# Designing a minibinder against Wsv206

The target is Wsv206, from Nimaviridae.

Target sequence: MSSGKVTYEIVEGGLLNNKYLLDGGAAICLQSNCVARKRHAGSLHDNLFKMLGFGDPYKQRRGKTNSKNLAIIEDRPQLGSVSVVQHPTEPERFCSMTFLFAQYNMGNGRKCYFPNDKEYVESCKKHERVHKSSTEMKRLRLYYFNKCLHAIAKSPAMKKYNKIIFPARIGCAAAGGDWEKYHASIRDFSTIIDKEVIIVSQRM

Starting binder sequence: NFFVEQVKAGLKYFVENVDDEDDALDFLDVAKNNLKEASSKKEAEKLLSVIIVLLEKKEPLLKKYIKEVEDFYKELVS

This is the structural model for those sequences.
């Protein structure tokens, strides 16, 4: 069956390989939480940003205080939405970055990292922490990941890209996601989009 | 290794905010899942090392679980 095709690639450097970075037809998909102001140092996202010089949704967010890794409510993106960021000067030569806002809070979503900020605590209860079990939280985050995938499929900004690229095990680090389920969602996504869907693993 | 570094950074914030037994069990669940999702034995060894260091930081809530995590790793790679 040719409907819904995912290409799997294992390459030196993973998504940092110039094969992807120097492809203006490629949209690289990463997750970002909604509340933080800083990339995770040493992460795949951090390394992509350092190599490309663009694509950091965290640094655009204004902080509640200068020292706190917590954005003001107005700058927190909506769960289930996506942001497509083109290279600022050479969008035909370099990949774009698409950020999936499938996670409200940092980590697995059940821990309140700024417990003295009443607005933040209430927002966590509203968006994620109201779910009592780890299993329910994982299900909720997968639900929003699927909403992000549908947003990509409908996005006019995605029209110019012929390749949608995901890192293997997206959502499965500190967020605690189950790759089998995220992988299944990406495969289902490939059946509704008229573009090549690629999952990239880092060759070690 | 980007997966290991992403796990390390995220779990470091998590461990600093483990305040009760429910938080500790949540941390354990994520840590075991990270080991399970390792792409190779070498990656799993690096993840275990990161996780053990983090468990040692939080007495008594997490340090008591070091043997359980080590045993889980042994079963995983056996």

All structures and outcomes here come from computation, not from experiment.

1. Binder Asn1, in the N-terminal loop, rests against target Met204. True or false: Asn1→Asp is predicted to outperform the starting design, our first baseline?

Prediction: True, and the swap is carried forward. Asp1 rests against the same methionine, so the contacts do not explain the gain.

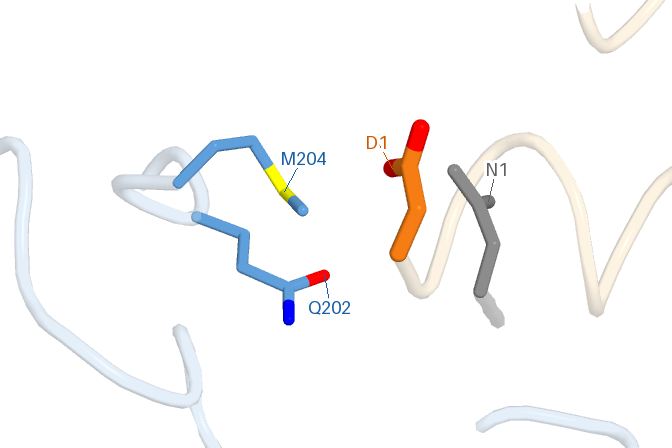
Asn1→Asp near target Gln202 and Met204, with the old side chain gray, the new one orange and target residues blue. These views use one predicted model apiece and draw its polar contacts as dashes; the text goes by what most predictions agree on, which may be fewer bonds.

2. Glu37→Phe replaces a residue in binder helix 2 that hydrogen-bonds to the backbone of target Trp179, lies near the like-charged Asp178 and bonds to Arg169 through its own backbone. Is a colleague right to expect poorer binding?

Prediction: Yes, far poorer, and the baseline stands. The variant cannot be placed reliably on the target, perhaps because a bulky, rigid ring does not fit against this loop.

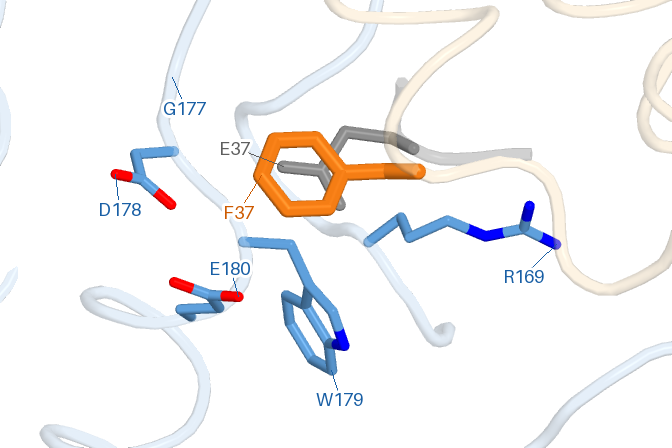
Glu37→Phe near target Arg169, Asp178 and Trp179.

3. Gln6, in binder helix 1, touches target Ala173. Should I expect Gln6→Glu to boost binding?

Prediction: Yes, a boost is likely, and Glu6 joins Asp1 in the baseline. It keeps the Ala173 contact and adds a hydrogen bond to the backbone of target Leu44, while binder Leu11 gains contact with target Ala174. A carboxylate is a good acceptor for a backbone NH, which may explain the gain.

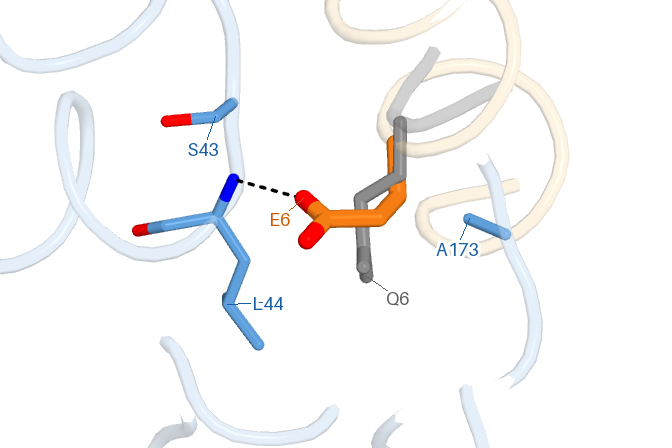
Gln6→Glu near target Ser43, Leu44 and Ala173.

4. Glu43, in binder helix 3, forms a salt bridge with target Arg169. True or false: Glu43→Gln would beat the baseline in predicted binding?

Prediction: False, it would fall far short and is dropped. Gln43 makes no lasting contact with the target. Since the two side chains are similar in size, the negative charge is probably what matters.

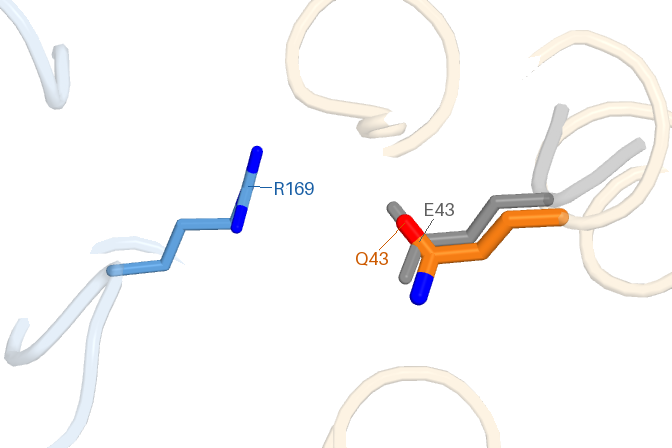
Glu43→Gln near target Arg169.

5. Asn33, in binder helix 2, hydrogen-bonds to the backbone of target Gly176 and Gly177. My colleague predicts that Asn33→Asp weakens binding. Do you agree?

Prediction: Yes, it weakens greatly, so Asn33 stays. Asp33 trades the glycine bonds for a salt bridge with target Lys138. Binder Asp29 also loses its bond to target Ser134 and pairs with target Arg110. The glycine-rich loop seems to favor an amide, which can donate hydrogen bonds as a carboxylate cannot.

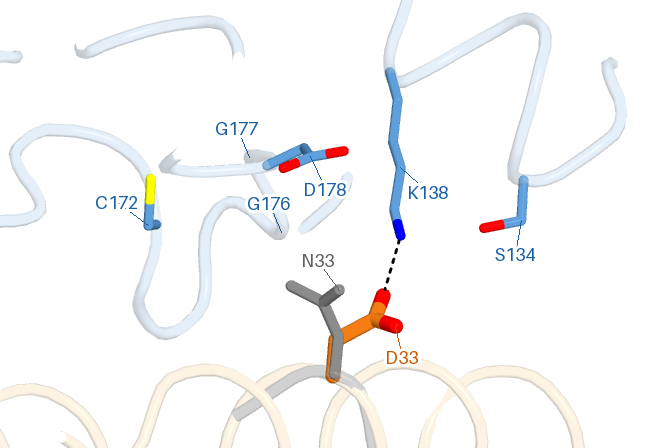
Asn33→Asp near target Ser134, Lys138, Gly176 and Gly177.

6. In binder helix 1, Glu5 only grazes target Gly42, while Glu6 bonds to the target's Leu44 backbone and touches Ala173. Should I expect Glu5→Tyr with Glu6→Asp to strengthen binding?

Prediction: No, expect a steep decline, and neither swap is kept. No dependable bound arrangement emerges. Aspartate may be too short to reach Leu44, or tyrosine may crowd the neighboring target loop, but the two effects cannot be separated.

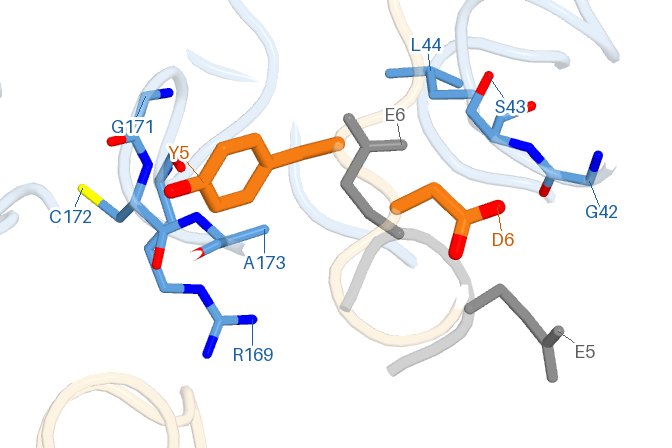
Glu5→Tyr and Glu6→Asp, laid onto the baseline's pose, near target Gly42, Leu44 and Ala173.

7. Binder Ala9, in helix 1, sits against target Gly42 and Ser43. Binder Asn34, in helix 2, hydrogen-bonds to the backbone of target Cys172 and Ala173. True or false: Ala9→Tyr with Asn34→Val is predicted to outperform the baseline?

Prediction: False, the pair does much worse and is set aside. Tyr9 lies against target His40 instead, and Val34 touches Ala173 without the hydrogen bonds. Binder Leu11 and Val30 lose target Ala174, and binder Tyr13 loses target Met106. Extra bulk at position 9, the missing amide at 34, or both may loosen the fit.

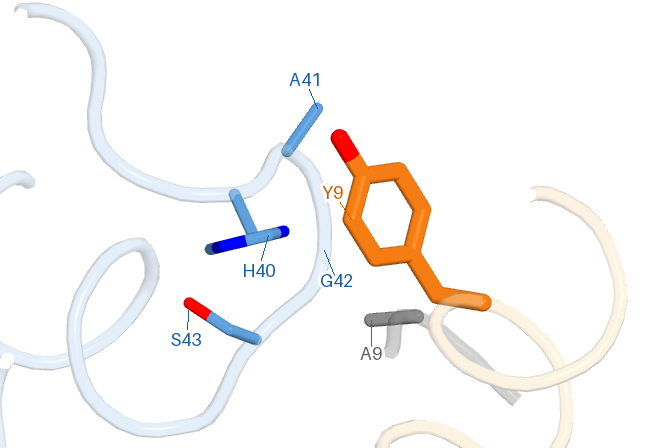
Ala9→Tyr near target His40, Gly42 and Ser43.

8. Glu6→Val with Glu37→Thr replaces the binder side chains that bond to the backbones of target Leu44 and Trp179, respectively. Is it true, as my colleague thinks, that modelled binding suffers?

Prediction: Yes, severely, and the baseline is unchanged. How this variant would sit on the target is uncertain. Valine's side chain cannot hydrogen-bond, and both new residues are β-branched, which tends to destabilize helices, so either swap could be responsible.

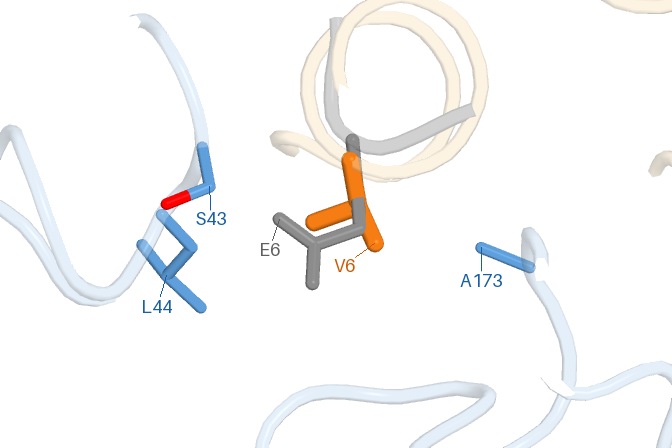
Glu6→Val, laid onto the baseline's pose, near target Ser43, Leu44 and Ala173.

9. Binder Asn17, in helix 1, touches target Lys111 and Tyr113 and bonds to that lysine through its own backbone. Binder Asp26, in helix 2, forms a salt bridge with target Arg110. Should I expect a boost from Asn17→Met with Asp26→Asn?

Prediction: No, expect a large decline, so both are discarded. Met17 keeps the backbone bond and the Tyr113 contact, while Asn26 leaves Arg110 to bond with target Asn108. Binder Phe14 gains contacts as Leu11 and Tyr13 lose some. The broken salt bridge is a plausible cause, though it is not tested alone.

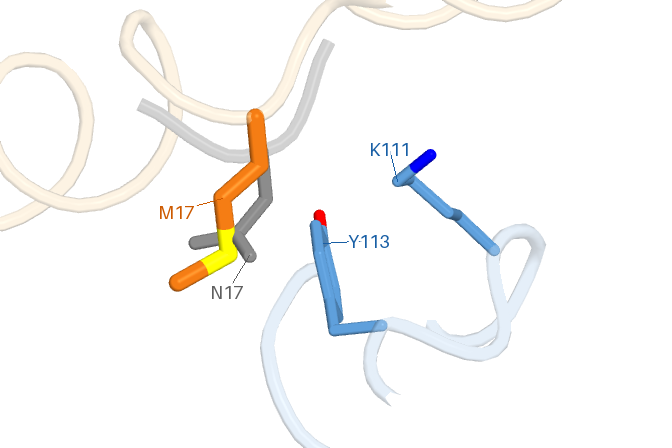
Asn17→Met near target Lys111 and Tyr113.

10. Binder Phe2, in helix 1, nestles against target Gly14, Leu44 and Gln202, while binder Glu37 lies by target Arg169, Asp178 and Trp179. True or false: Phe2→Asn with Glu37→Arg would improve predicted binding?

Prediction: False, it would underperform by a wide margin and is not adopted. Asn2 retains only Gln202. Arg37 forms a salt bridge with Asp178 but approaches the positive target Lys138, and binder Asn33 loses its bonds to the target's glycine-rich loop. Those changes, or the lost packing at position 2, may outweigh the new charge pair.

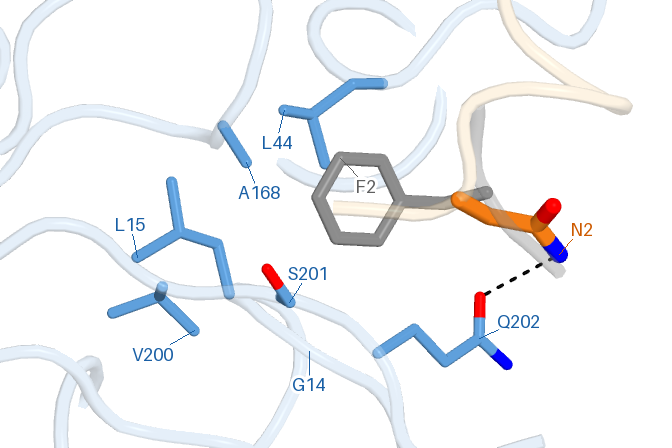
Phe2→Asn near target Gly14, Leu44 and Gln202.

11. Val30, in binder helix 2, fits against target Asn108 and Ala174. A colleague expects Val30→Met to bind more poorly than the baseline. Is that so?

Prediction: Yes, much more poorly, and Val30 remains. Met30 touches Asn108 but no longer Ala174, which suggests that this spot suits a compact side chain better than a long, flexible one.

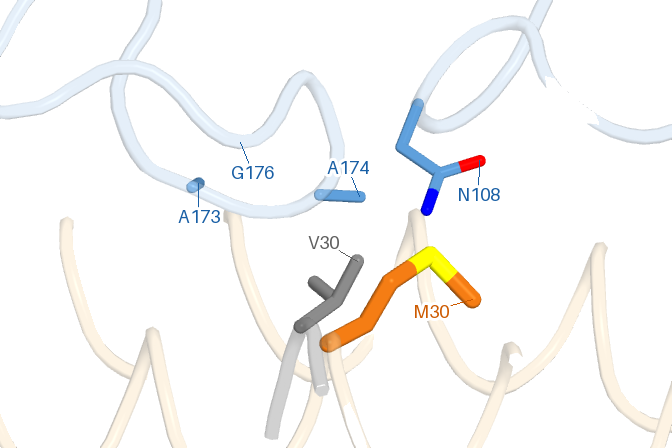
Val30→Met near target Asn108, Ala174 and Gly176.

12. Binder Phe2 contacts target Gly14, Leu44 and Gln202, whereas Lys64, in binder helix 4, has no consistent target partner. Should I expect Phe2→Glu with Lys64→Pro to boost binding?

Prediction: No, expect about the same, and the baseline is retained. Glu2 still meets Leu44 and Gln202 and adds a hydrogen bond to the backbone of target Leu15, while binder Asp1 loses target Met204. Pro64 makes no lasting target contact either. The new bond may offset the missing ring, although the proline's own effect is unknown.

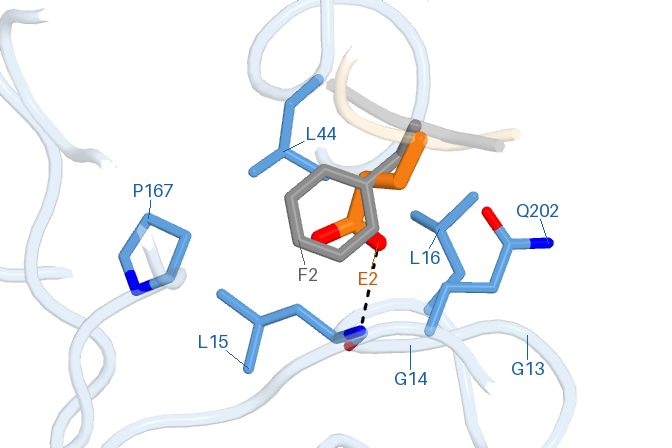
Phe2→Glu near target Leu15, Leu44 and Gln202.

13. Binder Asp1 touches target Met204, and binder Glu37 bonds to the target's Trp179 backbone beside the negative Asp178. True or false: Asp1→Leu with Glu37→Met is predicted to outperform the baseline?

Prediction: True, and both swaps enter the baseline alongside Glu6. Leu1 keeps Met204, and its backbone bonds to target Gln202. Met37 gives up the Trp179 hydrogen bond, keeps its own backbone bond to target Arg169 and lies against Cys172, Asp178 and Trp179. A flexible, neutral chain probably relieves repulsion there, and leucine suits a methionine neighbor, but neither swap can be credited alone.

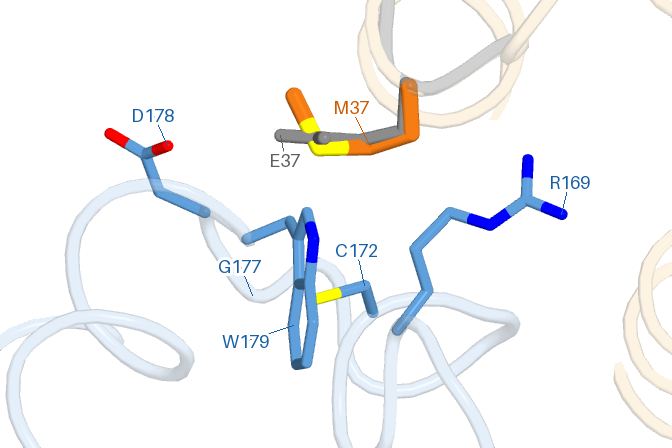
Glu37→Met near target Arg169, Cys172, Asp178 and Trp179.

14. In binder helix 1, Phe3 covers target Arg169, Cys172 and Ala173, and Ala9 meets target Gly42 and Ser43. Is my colleague right to predict weaker binding for Phe3→Asp with Ala9→His?

Prediction: Yes, far weaker, and both are rejected. The variant finds no convincing position on the target. Aspartate probably cannot replace the ring's nonpolar surface, and histidine, like tyrosine earlier, may be too large for position 9.

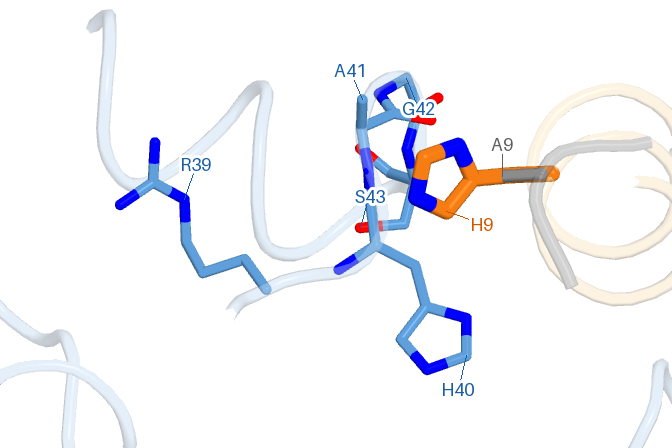
Ala9→His, laid onto the baseline's pose, near target His40, Gly42 and Ser43.

15. Asp23, in binder helix 2, forms a salt bridge with target Lys111. Should I expect Asp23→Leu to improve binding?

Prediction: No, expect little change, and Asp23 stays. Leu23 leans on target Lys111 and Tyr113, binder Asp20 picks up a salt bridge to that lysine, and binder Leu25 meets target Arg110. Meanwhile, binder Tyr13 loses target Asn69 and Tyr113, and binder Asn17 loses its bond to Lys111. The gains and losses appear to cancel.

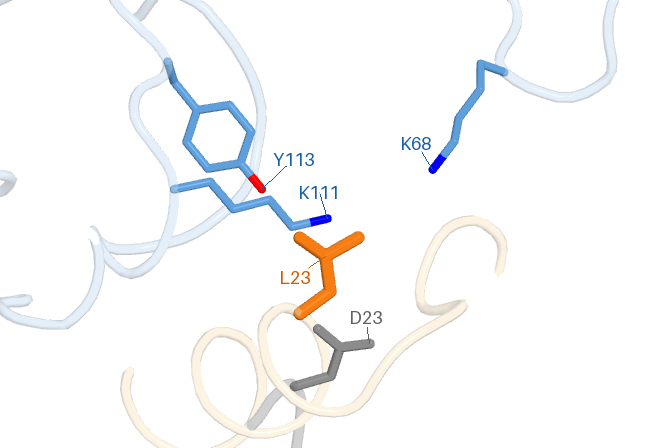
Asp23→Leu near target Lys68, Lys111 and Tyr113.

The best design overall is variant 13, which differs from the start by Asn1→Leu, Gln6→Glu and Glu37→Met. It is predicted to bind far better than the starting design, and its interface is modelled with confidence.

Final binder sequence: LFFVEEVKAGLKYFVENVDDEDDALDFLDVAKNNLKMASSKKEAEKLLSVIIVLLEKKEPLLKKYIKEVEDFYKELVS

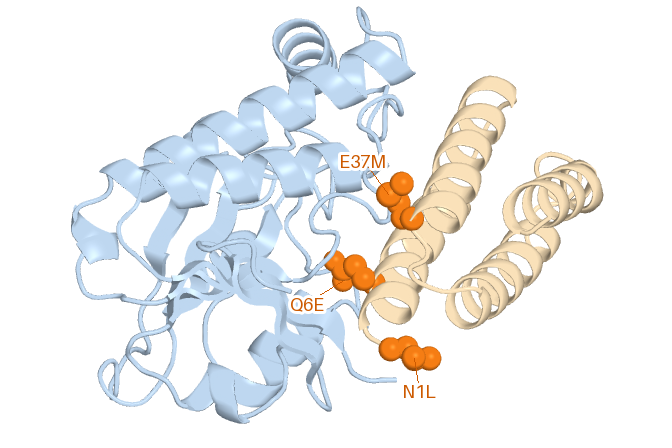
The final complex, with the target pale blue, the binder pale orange and the side chains that differ from the start as orange spheres.

The predictions favor a binder whose first two helices fit closely around the target loop from Arg169 to Trp179. Binder Phe3, Val7, Leu11 and a compact Val30 supply nonpolar packing there, while the amides of Asn33 and Asn34 bond to the loop's backbone. On the neighboring target loop, they favor glutamate at binder position 6 to reach the Leu44 backbone, and probably a small residue at 9. Leucine at 1 and methionine at 37 are favored as a pair.

They also favor acidic binder residues opposite the target's basic ones, most clearly Glu43 opposite Arg169. Likewise, binder Asp26 pairs with Arg110, Asp29 with Lys138, and Asp19 and Asp23 with Lys111. Binder positions 2 and 23 appear to have some latitude.

The predictions argue against phenylalanine at binder position 37, methionine at 30, aspartate at 33 and removing the charge at 43. Less certainly, because those swaps come in pairs, they argue against shortening residue 6, enlarging residue 9, or giving up the ring at 3, the charge at 26 or the amide at 34. A new salt bridge is not favored when it costs Asn33's hydrogen bonds to the target backbone.